# Mutating a nanobody against ribosomal protein uL24

Target, large ribosomal subunit protein uL24 (Bacteroidota/Chlorobiota group): MKLKIKKNDTVVVIAGNDKGKTGRVLEVIPDKMRILVEGINIRVKATRPNPNNQQGGLVHKEMPVHYSNVMLMDADKNPSRVGIRLSNKLDSKGKAIKVRYTKSNDKEI

Starting nanobody, numbered sequentially: QVQLQESGGGLVQAGGSLRLSCAAAGRTSGLYAMGWFRQAPGKEREFVGTMVLTNGGTYYADSVKGRFIISRDNAKNTVYLQMNSLKPEDTAVYYCAALERLGGYTDYKQYWGQGTQVTVSS

The two are predicted to dock like this:
Amino acid sequence: MKLKIKKNDTVVVIAGNDKGKTGRVLEVIPDKMRILVEGINIRVKATRPNPNNQQGGLVHKEMPVHYSNVMLMDADKNPSRVGIRLSNKLDSKGKAIKVRYTKSNDKEI
Amino acid sequence: QVQLQESGGGLVQAGGSLRLSCAAAGRTSGLYAMGWFRQAPGKEREFVGTMVLTNGGTYYADSVKGRFIISRDNAKNTVYLQMNSLKPEDTAVYYCAALERLGGYTDYKQYWGQGTQVTVSS
Repeated sequence: MKLKIKKNDTVVVIAGNDKGKTGRVLEVIPDKMRILVEGINIRVKATRPNPNNQQGGLVHKEMPVHYSNVMLMDADKNPSRVGIRLSNKLDSKGKAIKVRYTKSNDKEI
Repeated sequence: QVQLQESGGGLVQAGGSLRLSCAAAGRTSGLYAMGWFRQAPGKEREFVGTMVLTNGGTYYADSVKGRFIISRDNAKNTVYLQMNSLKPEDTAVYYCAALERLGGYTDYKQYWGQGTQVTVSS
């Protein structure tokens, strides 16, 4: 459970067939070190009717990618590693709250 | 509702080119992808290629990779399929498809055009 990427982060793919493409993180699957990224690693498949697609047919579906194949996009739209640092806020037990920041521009996420 | 209108089909000699267009009309703000499928006589509908509208990314079937190119005109909500180096086996009815996200990333609706015939003669 050391993934620093969270749902709704914007990421860029840095390896594989989708290299250079960006998307919003839809889901994090921590036990497999995988994430779903909107518009990335698309599989087109036939599906049976279901509540979300009552007619069935062909669908586009994001398939999981390994988190090592992406980097977070900073506020300046550059790829960045994510750091963890202590903030000046305290939790209910008096410990400093940890925050994520983009190392490229030293901005809190 | 989203309506899709294909155009640009026709008869072409092997080795030639055609460009198909698919214009989307109606409530298009929720569309996340538009793409192309084809169906030859006696065969199942098969995937050709798609563009993810949020990032411009394209994905193609192996049979057309390097020969077909998907592009778009965002001002007109139109996606194009440039078909180059056409072969007789590319003969099919080509369908435009669009996918709309309805609220969650697992909630979507798909739309289909009526299809346009492409015939590649030898």

All structures and binding effects are computed predictions, not laboratory measurements.

## 1. p.Gly57Asp + p.Tyr59Asp

In binder CDR2, Gly57 grazes target Lys21, while Tyr59 packs against target Asp18 and Ile42 and hydrogen-bonds to Asp18 and the Gly39 backbone. The candidate is predicted to bind more loosely and is discarded. No reliable pose emerges; losing the ring and placing negative charge near Asp18 may both contribute.

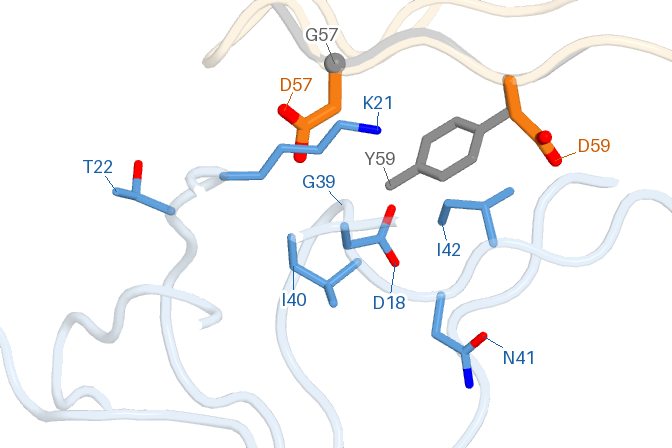
p.Gly57Asp + p.Tyr59Asp laid onto the earlier pose near target Asp18, Lys21 and Ile42, with old side chains gray, new ones orange and target residues blue. Throughout, dashed lines are the polar contacts of just the one model drawn; the text follows the consensus of the predictions, so the two can differ.

## 2. p.Tyr32Phe

Binder Tyr32, in CDR1, only brushes target His60 and Glu62. Against the baseline, the mutation likely wins on binding and is kept. Phe32 packs against target Glu38, Gly39, Ile42 and His60, suggesting that the ring settles closer without its hydroxyl.

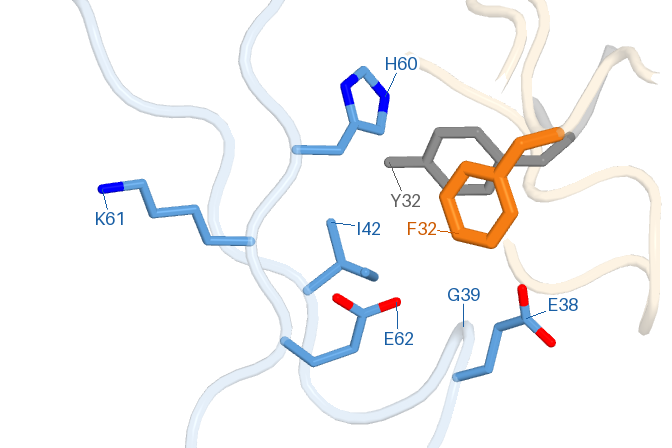
p.Tyr32Phe with target Glu38, Gly39, Ile42 and His60.

## 3. p.Tyr59Lys + p.Tyr108Leu + p.Gln110Val

Binder Tyr59 holds target Asp18, Gly39 and Ile42. In CDR3, Tyr108 grazes target Val59, and Gln110 hydrogen-bonds to Asn53 and packs on Leu58. Next to the baseline, this variant is predicted to bind far worse. Its pose is uncertain, and losing Tyr59 is only one possible cause.

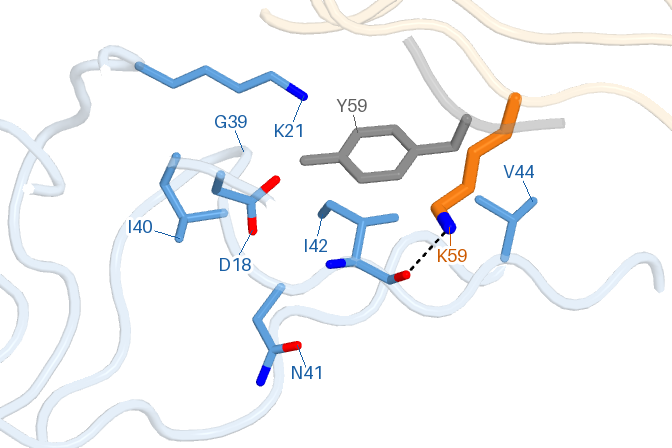
p.Tyr59Lys with target Asp18, Gly39 and Ile42.

## 4. p.Ala33Phe + p.Thr54Phe + p.Asp107Ser

Binder Ala33 (CDR1) brushes target His60, while Thr54 (CDR2) and Asp107 (CDR3) make no lasting contact. Binding rises, per the model, and all three mutations join the baseline. Phe33 packs on target Ile42 and His60, taking over Ile42 from binder Phe32, and Phe54 covers target Glu38 and Gly39. Ser107 remains free. The rings plausibly bury surface that the smaller residues could not reach, though no mutation is isolated.

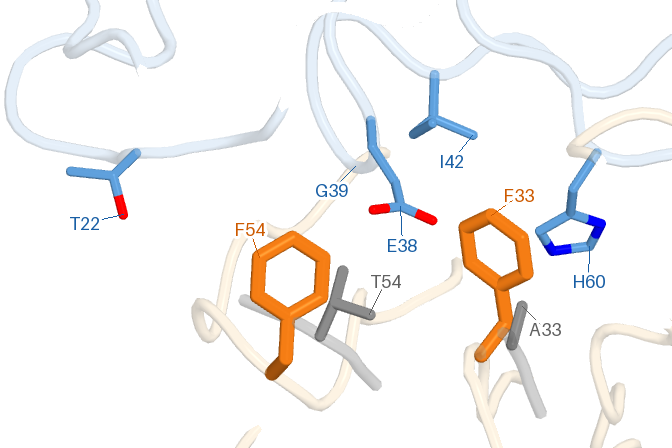
p.Ala33Phe + p.Thr54Phe with target Glu38, Gly39, Ile42 and His60.

## 5. p.Leu99Phe + p.Tyr108Lys

Binder Leu99 and Tyr108, both in CDR3, pack against target His60. The sequence containing these mutations is predicted to bind more tightly and becomes the baseline. Phe99 stays on His60, Lys108 merely grazes target Asn52, and binder Arg101 loses its salt bridge to target Glu38. A ring may suit the flat histidine better than leucine does, but the contacts do not clearly explain the gain.

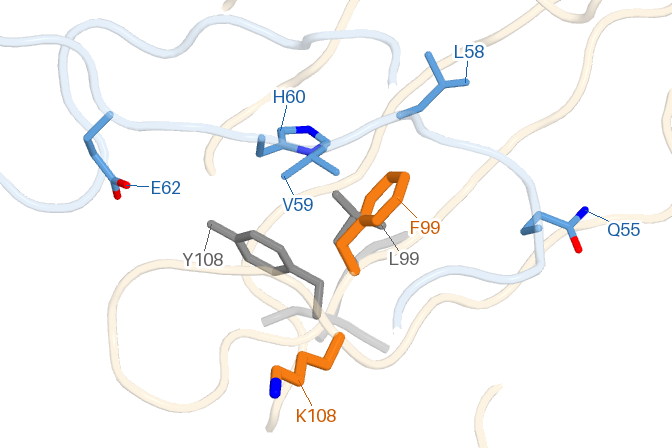
p.Leu99Phe + p.Tyr108Lys with target Leu58, Val59 and His60.

## 6. p.Phe54Val + p.Phe99Leu

Binder Phe54 lies on target Glu38 and Gly39, and Phe99 on His60. The pair likely loses on binding, so both phenylalanines stay. Leu99 still meets His60, but Val54 has no stable contact, probably because it is too short.

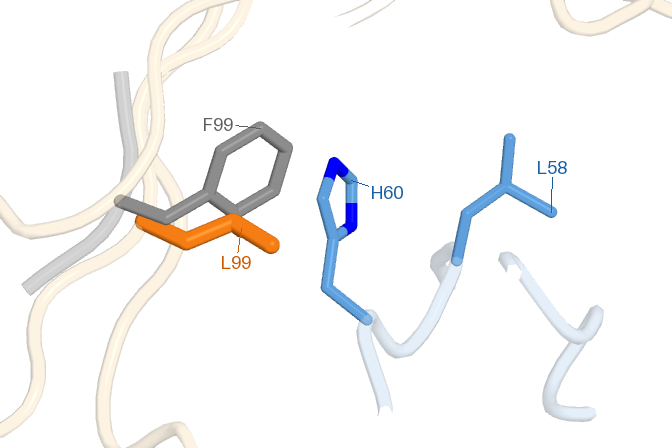
p.Phe99Leu with target Leu58 and His60.

## 7. p.Gly30Ser + p.Thr58Asp

Binder Gly30 (CDR1) has no lasting target contact, and Thr58 (CDR2) only brushes target Asn17. The variant is predicted to bind about as well as the baseline, which stands. Neither new residue engages the target, consistent with peripheral positions.

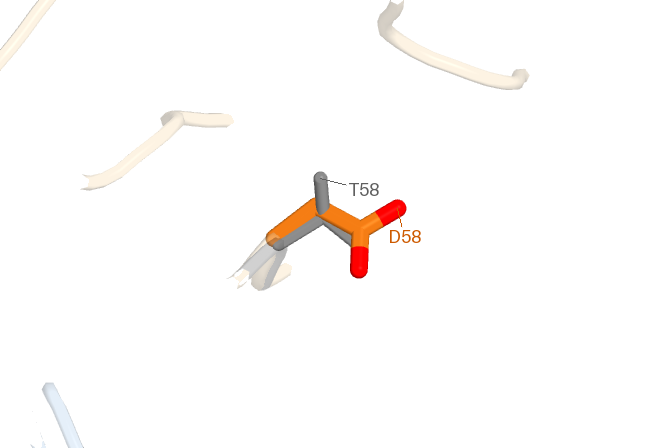
p.Thr58Asp, with no target residue close enough to draw.

## 8. p.Thr58Asp

Binder Thr58, with its slight contact to target Asn17, now changes alone. Modelled binding holds roughly steady, and the mutation is not kept. Asp58 again finds no partner, so neither mutation in the previous candidate appears to matter much.

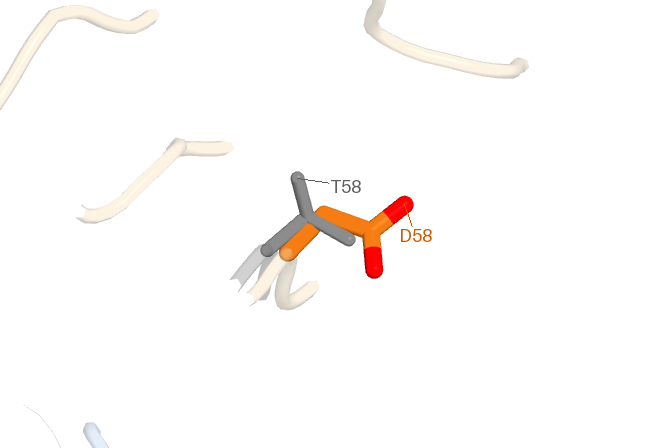
p.Thr58Asp, with no target residue within drawing range.

## 9. p.Tyr59His + p.Gly104Met

Binder Tyr59 now packs on target Asp18, Asn41 and Ile42, hydrogen-bonding to Asp18 and the Asn41 backbone. Gly104 (CDR3) grazes target Glu38. The candidate is predicted to bind more loosely and is dropped. His59 still packs on Asn41 and Ile42 but loses the hydrogen bonds, probably for lack of tyrosine's reach. Met104's new contact with target Leu26 does not appear to compensate.

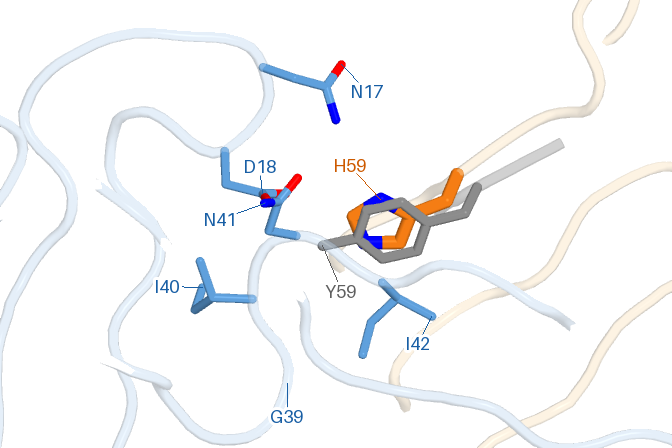
p.Tyr59His with target Asp18, Asn41 and Ile42.

## 10. p.Phe32Leu + p.Gly57Leu

Binder Phe32 rests on target Glu38 and Gly39, and Gly57 brushes Lys21. Against the baseline, the pair likely loses heavily on binding. Leu32 hardly reaches Glu38, while Leu57 packs on target Asp18 and Lys21, possibly crowding binder Tyr59, which stops packing on Asp18. Binder Arg101 also loses its salt bridge to target Glu62 and approaches the like-charged Arg24.

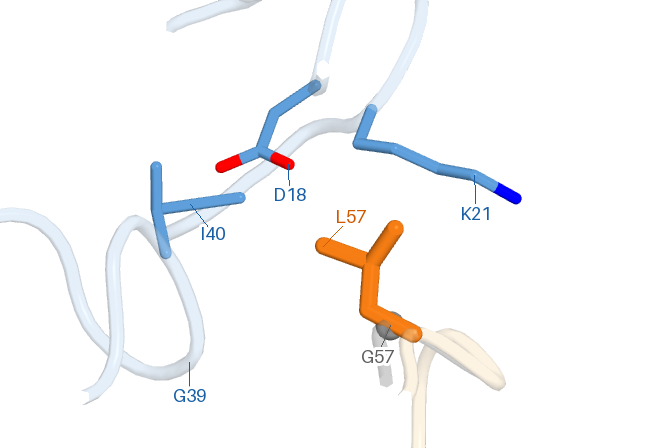
p.Gly57Leu with target Asp18 and Lys21.

## 11. p.Phe32Leu + p.Phe33Val + p.Tyr105Phe

Binder Phe32 covers target Glu38 and Gly39, Phe33 covers Ile42 and His60, and Tyr105 (CDR3) packs on Leu26. The variant is predicted to bind far worse and is discarded. No dependable pose results. Shrinking both CDR1 side chains may remove central packing, although the lost Tyr105 hydroxyl could also matter.

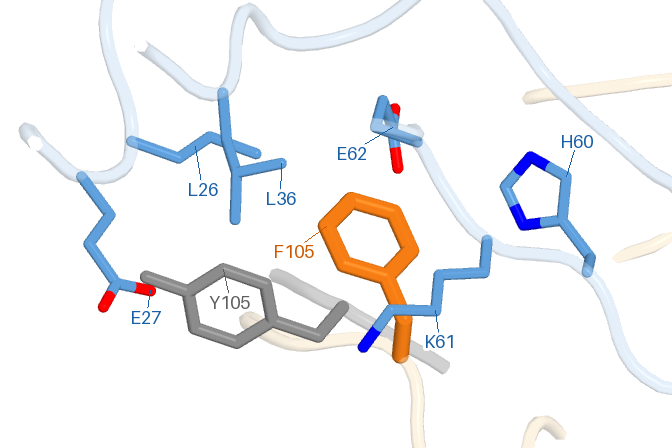
p.Tyr105Phe with target Leu26, Glu27 and Leu36.

## 12. p.Tyr59Leu + p.Phe99Trp

Binder Tyr59 engages target Asp18, Asn41 and Ile42, and Phe99 packs on His60. Binding drops sharply, per the model, and the baseline stands. Trp99 retains His60 and hydrogen-bonds to the target Leu58 backbone, while Leu59 packs only on target Val44. Leucine cannot supply tyrosine's hydrogen bonds, a plausible cause, though tryptophan's bulk may contribute.

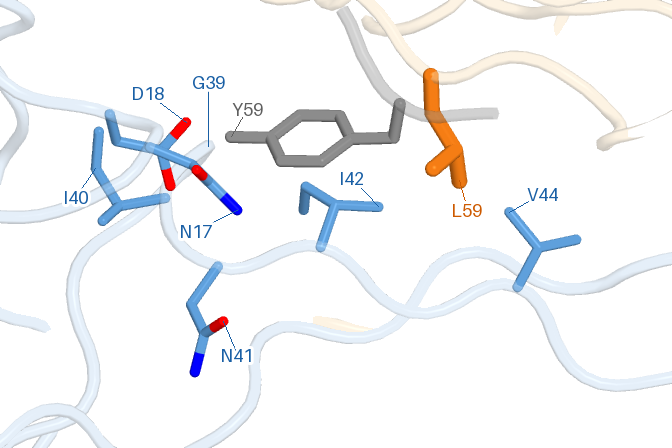
p.Tyr59Leu with target Asp18, Asn41, Ile42 and Val44.

## 13. p.Phe32Glu + p.Lys108Ser

Binder Phe32 packs on target Glu38 and Gly39, and Lys108 grazes Asn52. The sequence containing these mutations is predicted to bind more tightly and becomes the baseline. Glu32 sits near the like-charged Glu38, which would normally be unfavorable, and Ser108 only brushes target Leu58 and Val59. The gain may be indirect: binder Phe99 now also packs on Leu58, and binder Tyr105 hydrogen-bonds to Glu38.

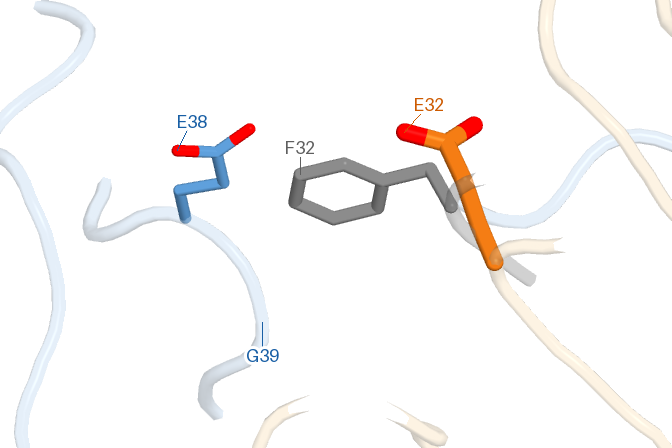
p.Phe32Glu with target Glu38 and Gly39.

## 14. p.Gly57Arg + p.Thr58Ile + p.Gln110Arg

Binder Gly57 brushes target Lys21, Thr58 brushes Asn17, and Gln110 lightly meets Gly56 through Leu58. The combination likely loses by a wide margin on binding and is dropped. Arg57 forms a salt bridge with target Asp18, Ile58 makes no stable contact, and Arg110 hydrogen-bonds to target Gln55 and the Gly56 and Leu58 backbone. These gains do not explain the result, although binder Phe99 loses its packing on Leu58.

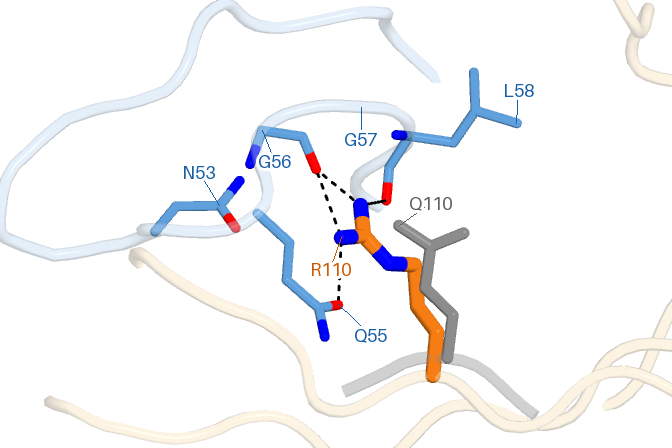
p.Gln110Arg with target Gln55, Gly56, Gly57 and Leu58.

## 15. p.Phe33Leu + p.Val52Asp + p.Phe54Leu

Binder Phe33 packs on target Ile42 and His60, Val52 (CDR2) on Gly39, and Phe54 on Glu38 and Gly39. Next to the baseline, the variant is predicted to bind far worse. The pose changes: Leu33 lands on target Asn88 and Leu90, Asp52 grazes Asn88, and Leu54 has no lasting contact. Smaller side chains and a negative charge near target Glu38 probably undermine the original site.

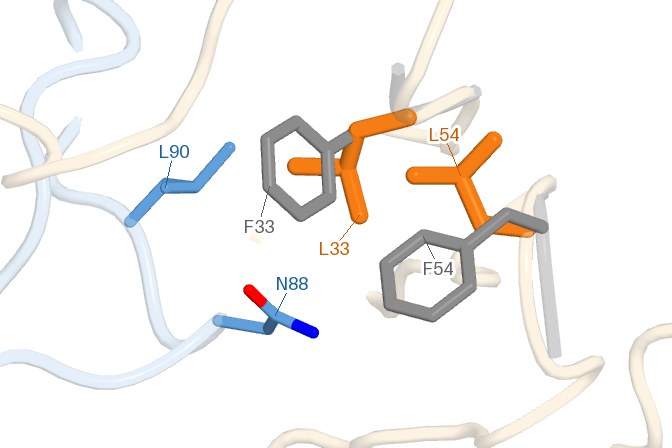
p.Phe33Leu + p.Phe54Leu with target Asn88 and Leu90, the old binder laid onto the variant's pose.

## 16. p.Asn55Trp + p.Phe99Trp

Binder Asn55 (CDR2) packs on target Lys21 and hydrogen-bonds to the Gly39 backbone, while Phe99 covers Leu58 and His60. Modelled binding falls steeply, and neither mutation is kept. No trustworthy pose is found; either tryptophan may be too bulky for its site.

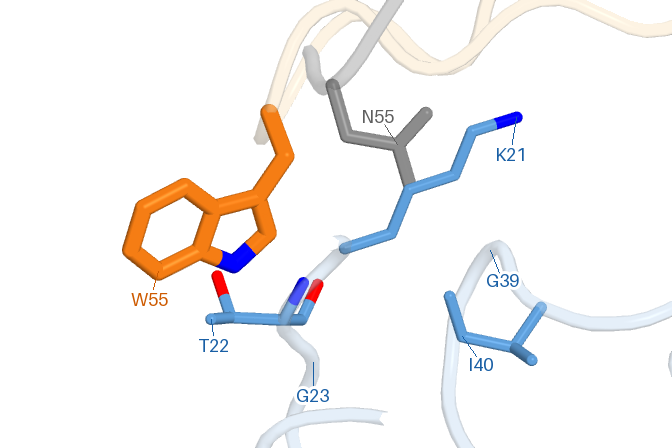
p.Asn55Trp with target Lys21, Thr22 and Gly39.

## 17. p.Phe99Met + p.Tyr105Asp + p.Ser107Glu

Binder Phe99 packs on target Leu58 and His60, Tyr105 hydrogen-bonds to Glu38, and Ser107 rests on Asn53. The candidate is predicted to bind more loosely and is discarded. Met99 keeps only His60, Asp105 grazes target Lys61, and Glu107 grazes Asn52. Reduced packing and the lost hydrogen bond probably both count.

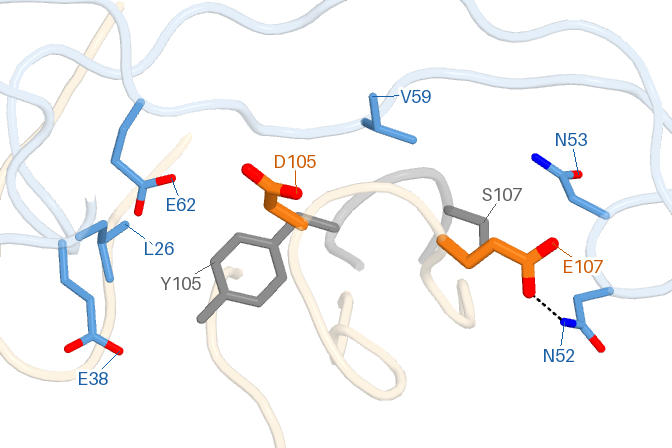
p.Tyr105Asp + p.Ser107Glu with target Glu38, Asn52 and Asn53.

## Best design and target preferences

Candidate 13 is the best, carrying p.Tyr32Glu + p.Ala33Phe + p.Thr54Phe + p.Leu99Phe + p.Asp107Ser + p.Tyr108Ser. It is predicted to bind far better than the start, with moderate confidence in the interface.

Final sequence: QVQLQESGGGLVQAGGSLRLSCAAAGRTSGLEFMGWFRQAPGKEREFVGTMVLFNGGTYYADSVKGRFIISRDNAKNTVYLQMNSLKPEDTAVYYCAAFERLGGYTSSKQYWGQGTQVTVSS

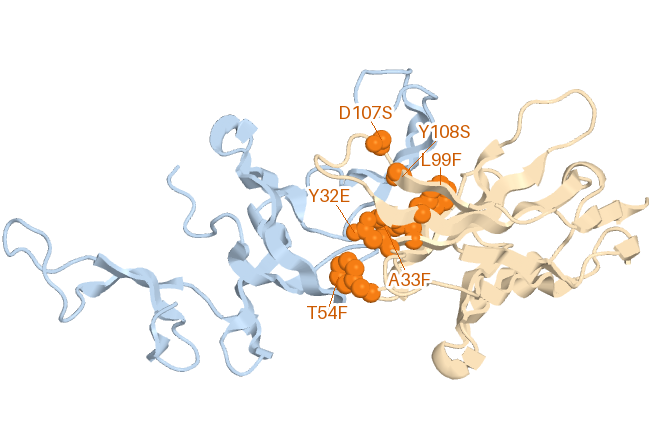
The final complex, with the target pale blue, the binder pale orange and side chains that differ from the start as orange spheres.

The predictions favor phenylalanine at binder positions 33, 54 and 99, covering target Ile42 and His60, Glu38 and Gly39, and Leu58 and His60, respectively. They also favor keeping Tyr59, whose ring and hydrogen bonds suit target Asp18, Asn41 and Ile42. Binder Asn55, Arg101 and Tyr105 supply polar links to target Gly39, Glu62 and Glu38, and framework Phe37, Phe47 and Trp112 pack on target Val44 and Leu58. Binder position 32 need not be aromatic, and positions 30 and 58 tolerate the small polar replacements tried.

The predictions disfavor candidates that replace binder Tyr59 or Gly57, shrink Phe33 or Phe54, or put tryptophan at 55 or 99, although each of these mutations is tested only alongside others.